Scientist: A leucine juts from a helix of our target, a PemK/MazF family toxin of a type II toxin-antitoxin system from Chloroflexota, and a nanobody is modelled against it.

The target sequence is MLERGDIVLARFPFTDRTGTKVRPVLILAEVPGPHRDFLVMFISSQLKQALAGINVILDTAHPAFLRTGLKTASVFKVAKVASLSESLIVGPIGQLDDEMFQVLIGRLVHLLQTGQLPTAD

The starting nanobody is QVQLVESGGGLVQAGGSLRLSCAASGITVSNHNVGWYRQAPGKERELVAGILVVYGSIYYADSVKGRFTISRDNAKNTVYLQMNSLKPEDTAVYYCAAAHRFIRGDSYWGQGTQVTVSS

This is the structural model for those sequences.
């Protein structure tokens, strides 16, 4: 059963010659309703895409990095959230530690409540 | 119930080699992301090498690439770290770690094995 804090691979339609690619996303919540949809946060390996003050980098020095199942240091893109059908989820690869999950949630909530990036943290 | 037991640490001269072993019981290493962390005195713990289940890929820290090799023997339920061309900065306690890709919970950790590289 997928739960908050799980890191999963999800399918995204792709038009290149390799076909559909799978990418890691973070499960934020199950969406209430008759269908199993999940609110997810996107994860990128392109660390230069991090914006100061909102996105969070998880690097390989972190003691919980191995638990995430991620291949390399990654950026959690706090403002890039989507609702995905369960049918697009390939499967879990790991989990984010609770402390970092709460940091990400706090930043997202701040953005939603104020419309502004967090001040210097 | 779950045990990770490291062995193979010790004192070695710079330029030498050691092979660390991590024998697992209570889990099946092929179902886990497995790897080696190290922690030197006064420094943060860092991931040195790992085998990722879903990707089937191997991670190495930049500081050990070309010198260290991680492997596993599924029949013996054991993870290895071959450490060659050892340097004094490799001196640390080395910990075996495992995390299941599906089952929620904290990672499993060994008790650690000391590696000391003298100049």
């Amino acid at each position: 059963m997928l739960e908050r804090g799980d890191i999963v691979l999800a399918r995204f339609p792709f038009t290149d010659r390799t076909g559909t690619k799978v990418r890691p996303v973070l499960i934020l919540a199950e969406v209430p309703g008759p269908h199993r949809d999940f609110l997810v946060m996107f994860i990128s390996s392109q660390l230069k895409q991090a914006l100061a003050g909102i996105n969070v980098i998880l690097d390989t020095a972190h003691p919980a990095f191995l638990r995430t199942g991620l291949k390399t240091a990654s950026v959690f893109k706090v403002a890039k959230v989507a609702s995905l059908s369960e049918s697009l989820i390939v499967g879990p690869i790991g989990q984010l530690d609770d402390e970092m999950f709460q940091v990400l949630i706090g930043r997202l909530v701040h953005l939603l409540q104020t419309g502004q990036l967090p001040t210097a943290d | 119930q779950v045990q990770l037991v490291e062995s193979g640490g010790g004192l070695v001269q710079a330029g030498g080699s050691l092979r660390l072993s991590c024998a697992a019981s209570g889990i099946t290493v092929s179902n886990h992301n497995v790897g080696w962390y190290r922690q030197a005195p006064g420094k943060e713990r860092e991931l040195v090498a790992g085998i990722l289940v879903v990707y089937g890929s191997i991670y190495y820290a930049d500081s050990v690439k070309g010198r260290f090799t991680i492997s596993r023997d599924n029949a013996k339920n054991t993870v290895y770290l071959q450490m060659n061309s050892l340097k004094p900065e490799d001196t640390a306690v080395y910990y075996c770690a495992a995390a299941h890709r599906f089952i929620r919970g904290d990672s499993y950790w060994g008790q650690g094995t000391q590696v000391t590289v003298s100049s």

Colleague: That is Leu66, numbering each chain sequentially rather than by an antibody scheme. Every structure and binding effect here is computed, not measured. Each variant is compared with the reference, the best design so far.

Scientist: What do the nanobody substitutions Asn33Ser in CDR1 and Tyr55Gly in CDR2 do together?

Colleague: They are predicted to impair binding. Asn33 packs against the target's Leu66 and hydrogen-bonds to its backbone, while Tyr55 lies on the target's Leu9 and Lys71. With both shortened, no reliable pose emerges, and neither can be blamed alone.

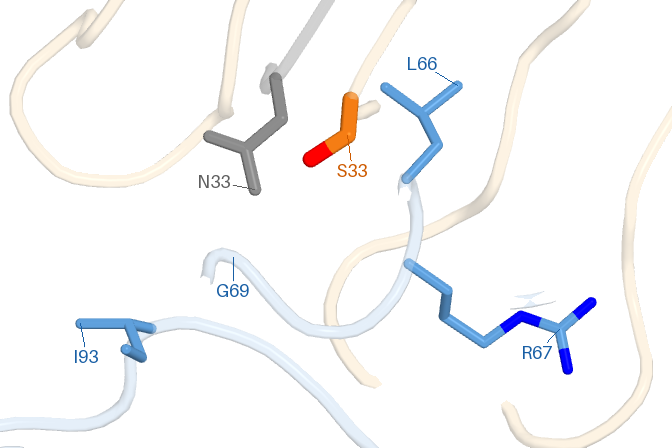
Asn33Ser near target Leu66 and Arg67, with the old side chain gray, the new one orange and target residues blue. Each close-up shows one of several predicted models, with close polar atoms joined by dashes; the description keeps to bonds found in a majority of the models.

Scientist: And Ile103Tyr with Arg104Glu, in CDR3?

Colleague: Predicted binding is weaker, and the placement becomes uncertain. Ile103 bonds to the target's Gln95 through its backbone, and Arg104 forms salt bridges with the target's Glu3 and Asp6. Glutamate would plausibly repel those acids, though the pair doesn't isolate that.

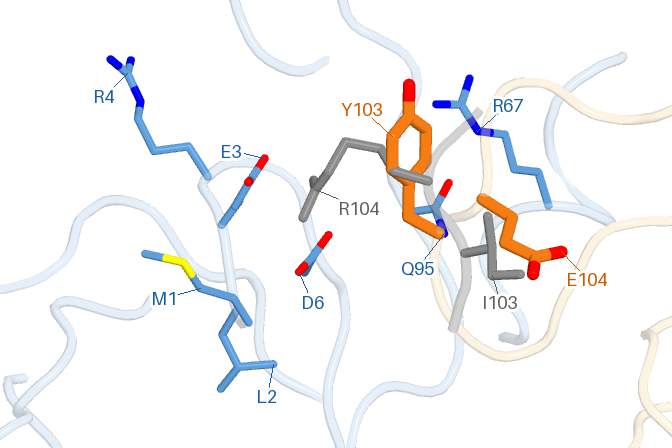
Ile103Tyr and Arg104Glu laid onto the earlier pose, near target Glu3, Asp6 and Gln95.

Scientist: What about Phe102Val with Asp106Gly, in the same loop?

Colleague: This variant is predicted to stabilize the complex and becomes the reference. It gives up Phe102's packing on target Pro92 and Asp106's salt bridge to target Arg67. In exchange, the backbones of Val102 and Arg101 bond to target Gln95, and Arg101 pairs with Gly94. The loop may fit that strand better, through either substitution or both.

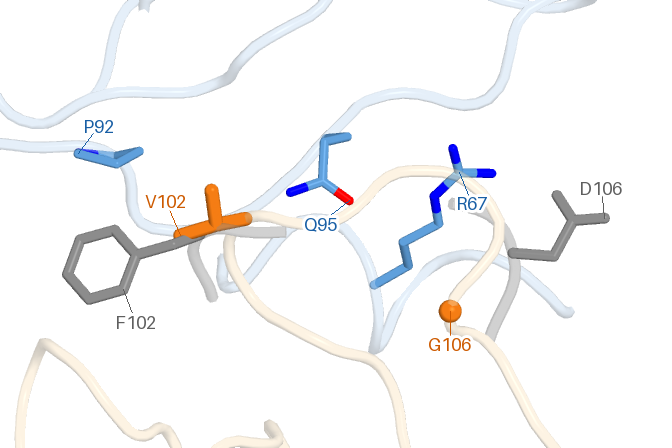
Phe102Val and Asp106Gly with target Arg67, Pro92 and Gln95.

Scientist: Suppose CDR2 takes Tyr55Trp?

Colleague: Predicted binding is about the same, so tyrosine stays. Tryptophan still covers the target's Leu9 and Lys71, trading contact with Ile93 for a hydrogen bond to Gly69's backbone. Either aromatic seems to fit.

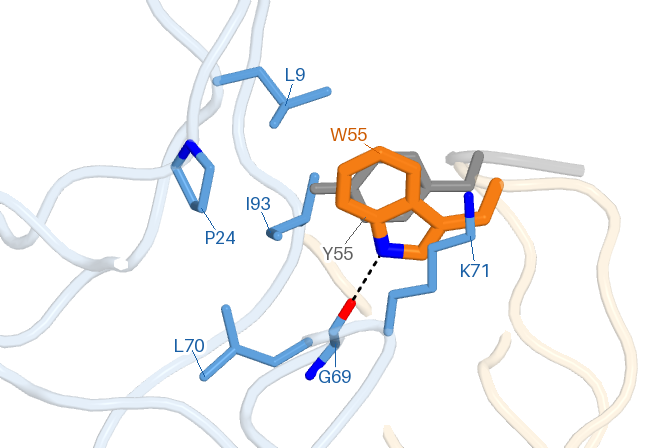
Tyr55Trp among target Leu9, Gly69, Lys71 and Ile93.

Scientist: How does Arg101Pro fare in CDR3?

Colleague: It is predicted to improve binding and is carried forward. Arginine bonds to the target's Gly94 and Gln95 only through its backbone. Proline packs on target Ile93, and neighboring Val102 now meets Pro92, suggesting that nonpolar contact suits this strand.

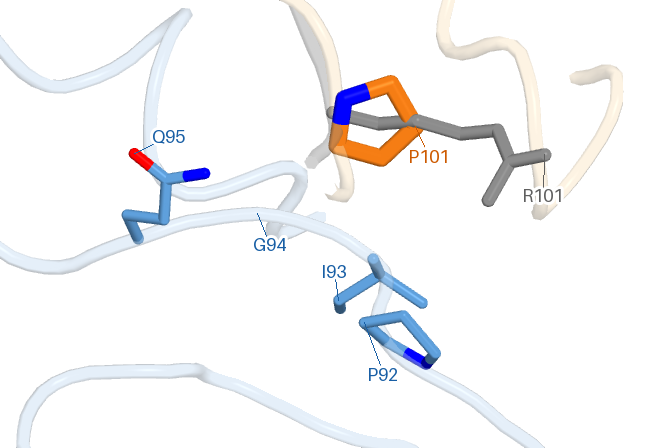
Arg101Pro beside target Pro92, Ile93, Gly94 and Gln95.

Scientist: And Val53Ala, in CDR2?

Colleague: Predicted binding is much weaker. Neither residue holds a steady contact with the target, but nearby Tyr55 leaves target Ile93. Valine may support the loop's shape.

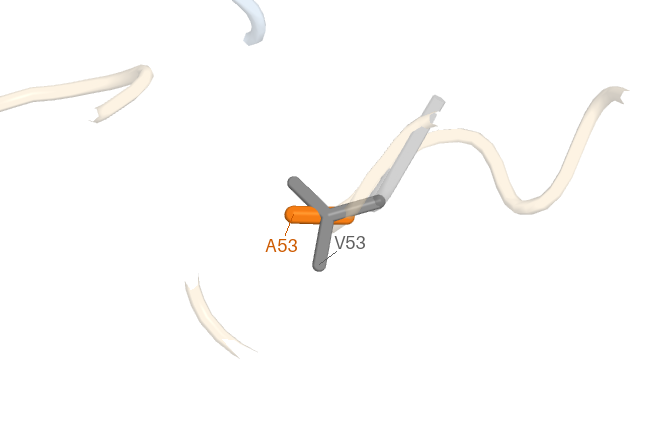
Val53Ala, with no target residue close enough to draw.

Scientist: What happens with Tyr59Thr, also in CDR2?

Colleague: The substitution is predicted to stabilize the complex, giving a new reference. Tyrosine packs on and hydrogen-bonds to the target's Thr60, whereas threonine only grazes Lys71. Tyr55 gains contact with target Leu70, so the benefit may be indirect.

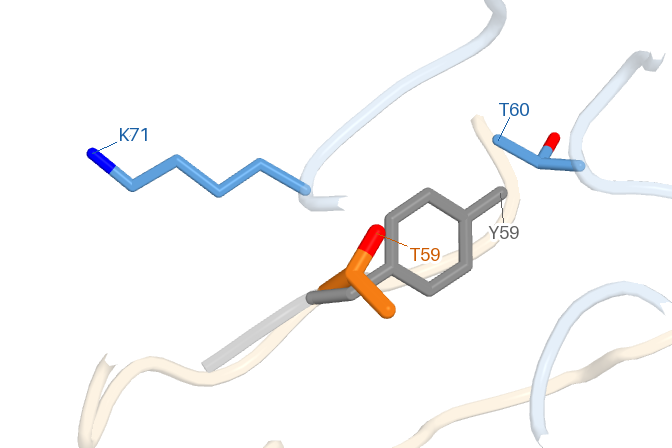
Tyr59Thr near target Thr60 and Lys71.

Scientist: What does Val53Ala do on this background?

Colleague: It is again predicted to destabilize the complex greatly. Position 53 still sits clear of the target, while Tyr55 loses the target's Leu70 and Lys71. That too suggests valine helps position the aromatic ring.

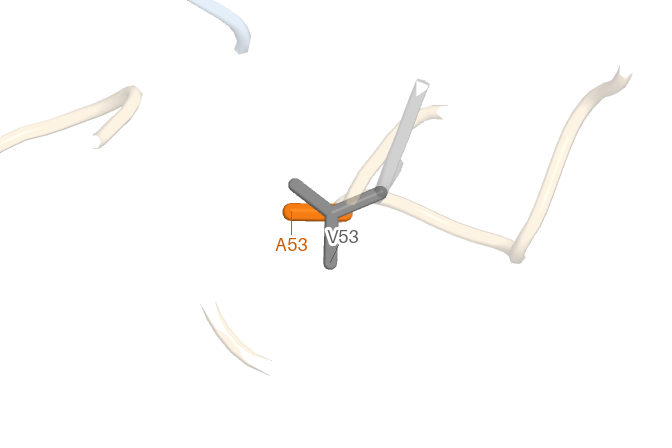
Val53Ala alongside Thr59 in the sequence, with no target residue near enough to show.

Scientist: And its neighbor, with Leu52Gly?

Colleague: That is predicted to impair binding severely. Leucine rests on the target's Gly69 and Lys71; glycine keeps neither contact, and Tyr55 slips off Leu70. Removing the side chain may also loosen CDR2.

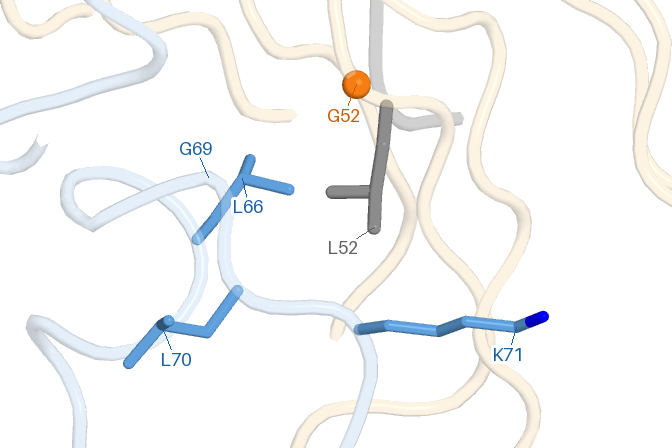
Leu52Gly facing target Gly69, Leu70 and Lys71.

Scientist: What about Gly35Arg, in CDR1?

Colleague: Predicted binding is far weaker. Glycine just brushes the target's Leu66, and with arginine there is no dependable pose. A long, charged side chain probably has no room against that helix.

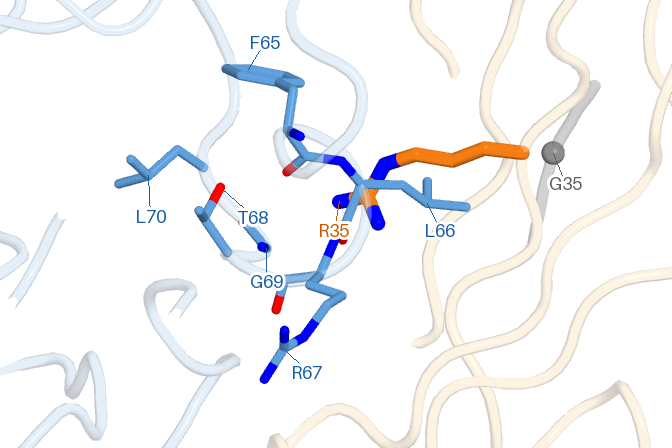
Gly35Arg laid onto the earlier pose, near target Phe65, Leu66 and Arg67.

Scientist: How does CDR3 take Ile103Tyr alone?

Colleague: There is no appreciable predicted change, and isoleucine stays. Both residues only skim the target's Gln95. This points to Arg104Glu as the trouble in the earlier pair, although the background differs.

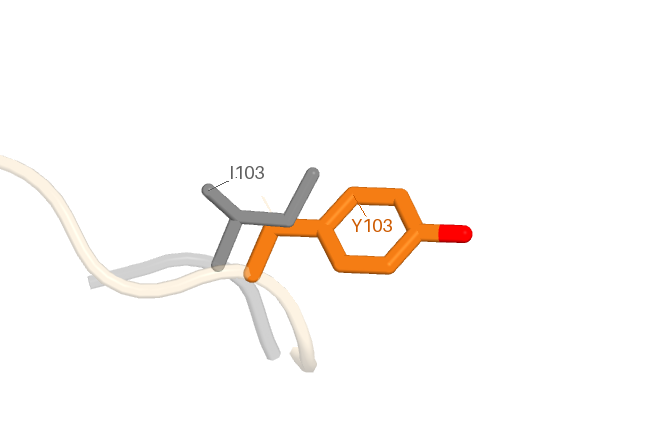
Ile103Tyr, with no target residue close enough to draw.

Scientist: And Val54Leu, in CDR2?

Colleague: It is predicted to destabilize the complex. Valine packs on the target's Ile93, and leucine reaches Leu9 as well, but Tyr55 loses Leu70 and Lys71. The longer side chain may displace its neighbor.

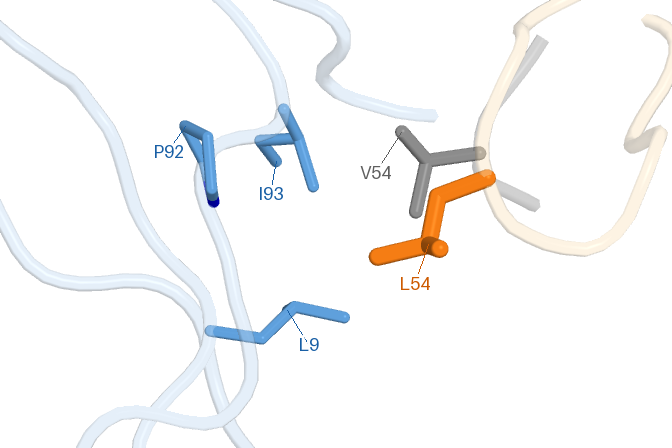
Val54Leu against target Leu9, Pro92 and Ile93.

Scientist: What does Leu52Ala do in that loop?

Colleague: Predicted binding is stronger, and this becomes the reference. Alanine keeps the target's Gly69 and lets go of Lys71, while Thr59 gains packing on target Thr60 and a bond to Lys71's backbone. A methyl group may allow a closer fit than leucine while keeping support that glycine lacks.

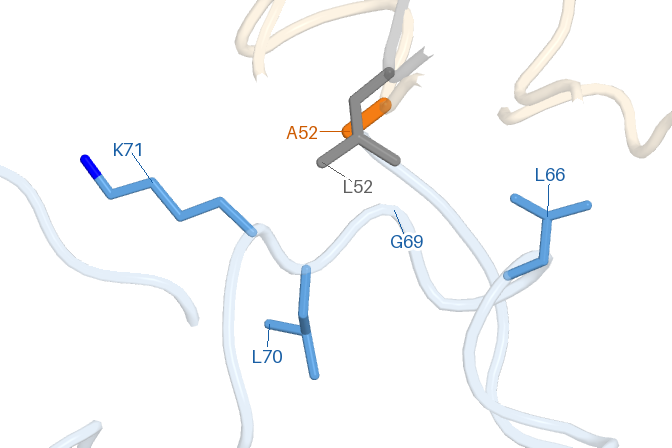
Leu52Ala facing target Gly69, Leu70 and Lys71.

Scientist: And Ala99Val, in CDR3?

Colleague: Predicted binding is essentially unchanged, so alanine remains. Both pack on the target's Arg67. Elsewhere, framework Leu47 gains contact with target Leu66 as Tyr37 loses its bond there, an apparently even trade.

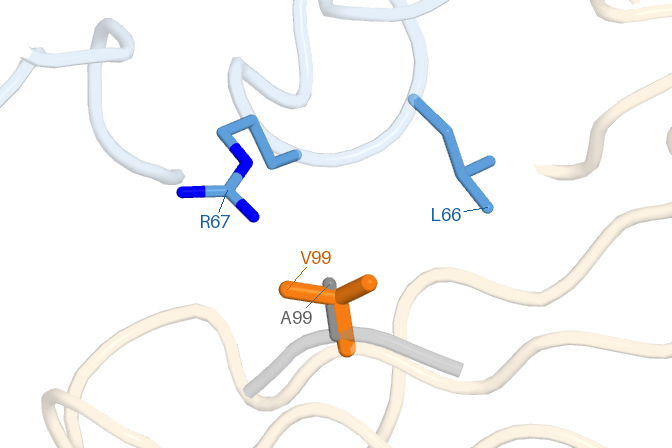
Ala99Val beside target Leu66 and Arg67.

Scientist: What about Tyr55Gly by itself, in CDR2?

Colleague: It is predicted to impair binding heavily. Tyrosine spans the target's Leu9, Leu70, Lys71 and Ile93, and glycine holds none of them. Pro101 also loses its backbone bond to target Gly94. The ring seems to anchor the interface by covering nonpolar surface, including lysine's hydrocarbon stem.

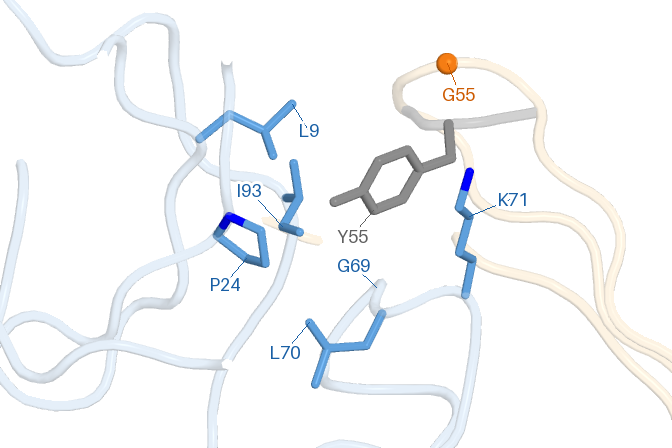
Tyr55Gly among target Leu9, Leu70, Lys71 and Ile93.

Scientist: And if Thr59Tyr restores the original CDR2 residue?

Colleague: The reversal is predicted to improve binding and is kept. Threonine packs on the target's Thr60 and Phe65 and bonds to Lys71's backbone; tyrosine packs on all three. Ala52 reaches Lys71 too, though Asn33 and Tyr37 lose their bonds to target Leu66. Threonine was favored when position 52 held leucine, so alanine may have made room for the ring.

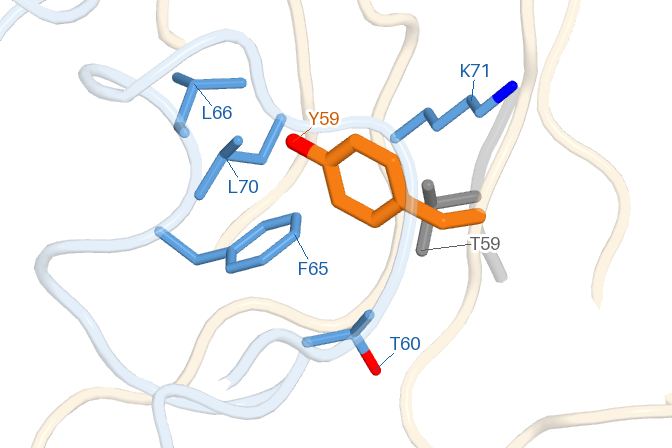
Thr59Tyr with target Thr60, Phe65 and Lys71.

Scientist: What does Pro101Phe do in CDR3?

Colleague: Predicted binding holds about level, so proline stays. By now proline both packs on the target's Ile93 and makes backbone bonds to Gly94 and Gln95, and phenylalanine does likewise. Nonpolar contact thus seems to matter more than proline's rigidity.

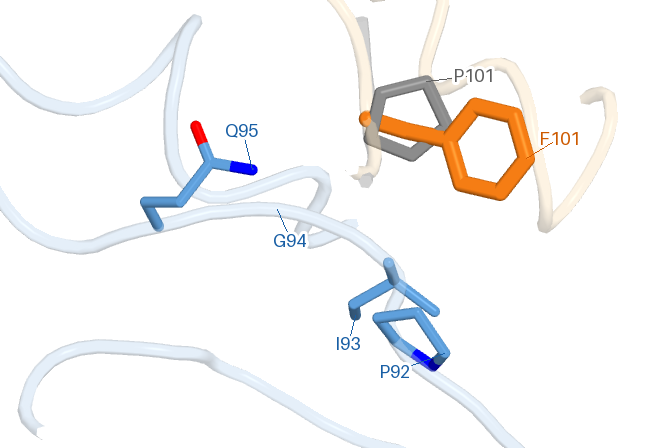
Pro101Phe beside target Ile93, Gly94 and Gln95.

Scientist: Which design comes out best overall?

Colleague: The one carrying Leu52Ala, Arg101Pro, Phe102Val and Asp106Gly, with Tyr59 restored. Its predicted binding is far stronger than the starting nanobody's, and its interface is modelled with confidence.

Its sequence is QVQLVESGGGLVQAGGSLRLSCAASGITVSNHNVGWYRQAPGKERELVAGIAVVYGSIYYADSVKGRFTISRDNAKNTVYLQMNSLKPEDTAVYYCAAAHPVIRGGSYWGQGTQVTVSS

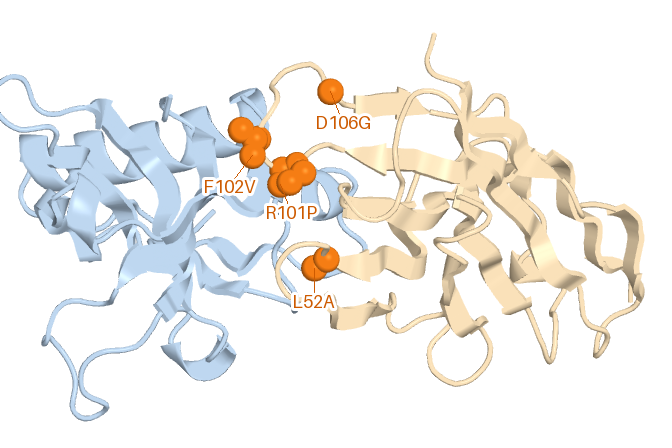
The whole final complex, with the target pale blue, the binder pale orange and side chains that differ from the start as orange spheres.

Scientist: So what does this target want from a binder?

Colleague: The predictions favor an aromatic at binder position 55, over the target's Leu9, Leu70, Lys71 and Ile93, with valines at 53 and 54. They favor alanine at 52, paired with tyrosine at 59 against the target's Thr60, Phe65 and Lys71. The binder's Asn33, Tyr37 and Leu47 surround target Leu66, with glycine at 35 apparently leaving it room.

In CDR3, they favor a nonpolar residue at 101 on target Ile93, backbone bonds to Gly94 and Gln95, and arginine at 104 facing Glu3 and Asp6. Valine at 102 and glycine at 106 are supported only as a pair, while 99 and 103 tolerate the substitutions tried.

The predictions disfavor glycine at 52 or 55, alanine at 53, leucine at 54, arginine at 35 and, probably, an acid at 104.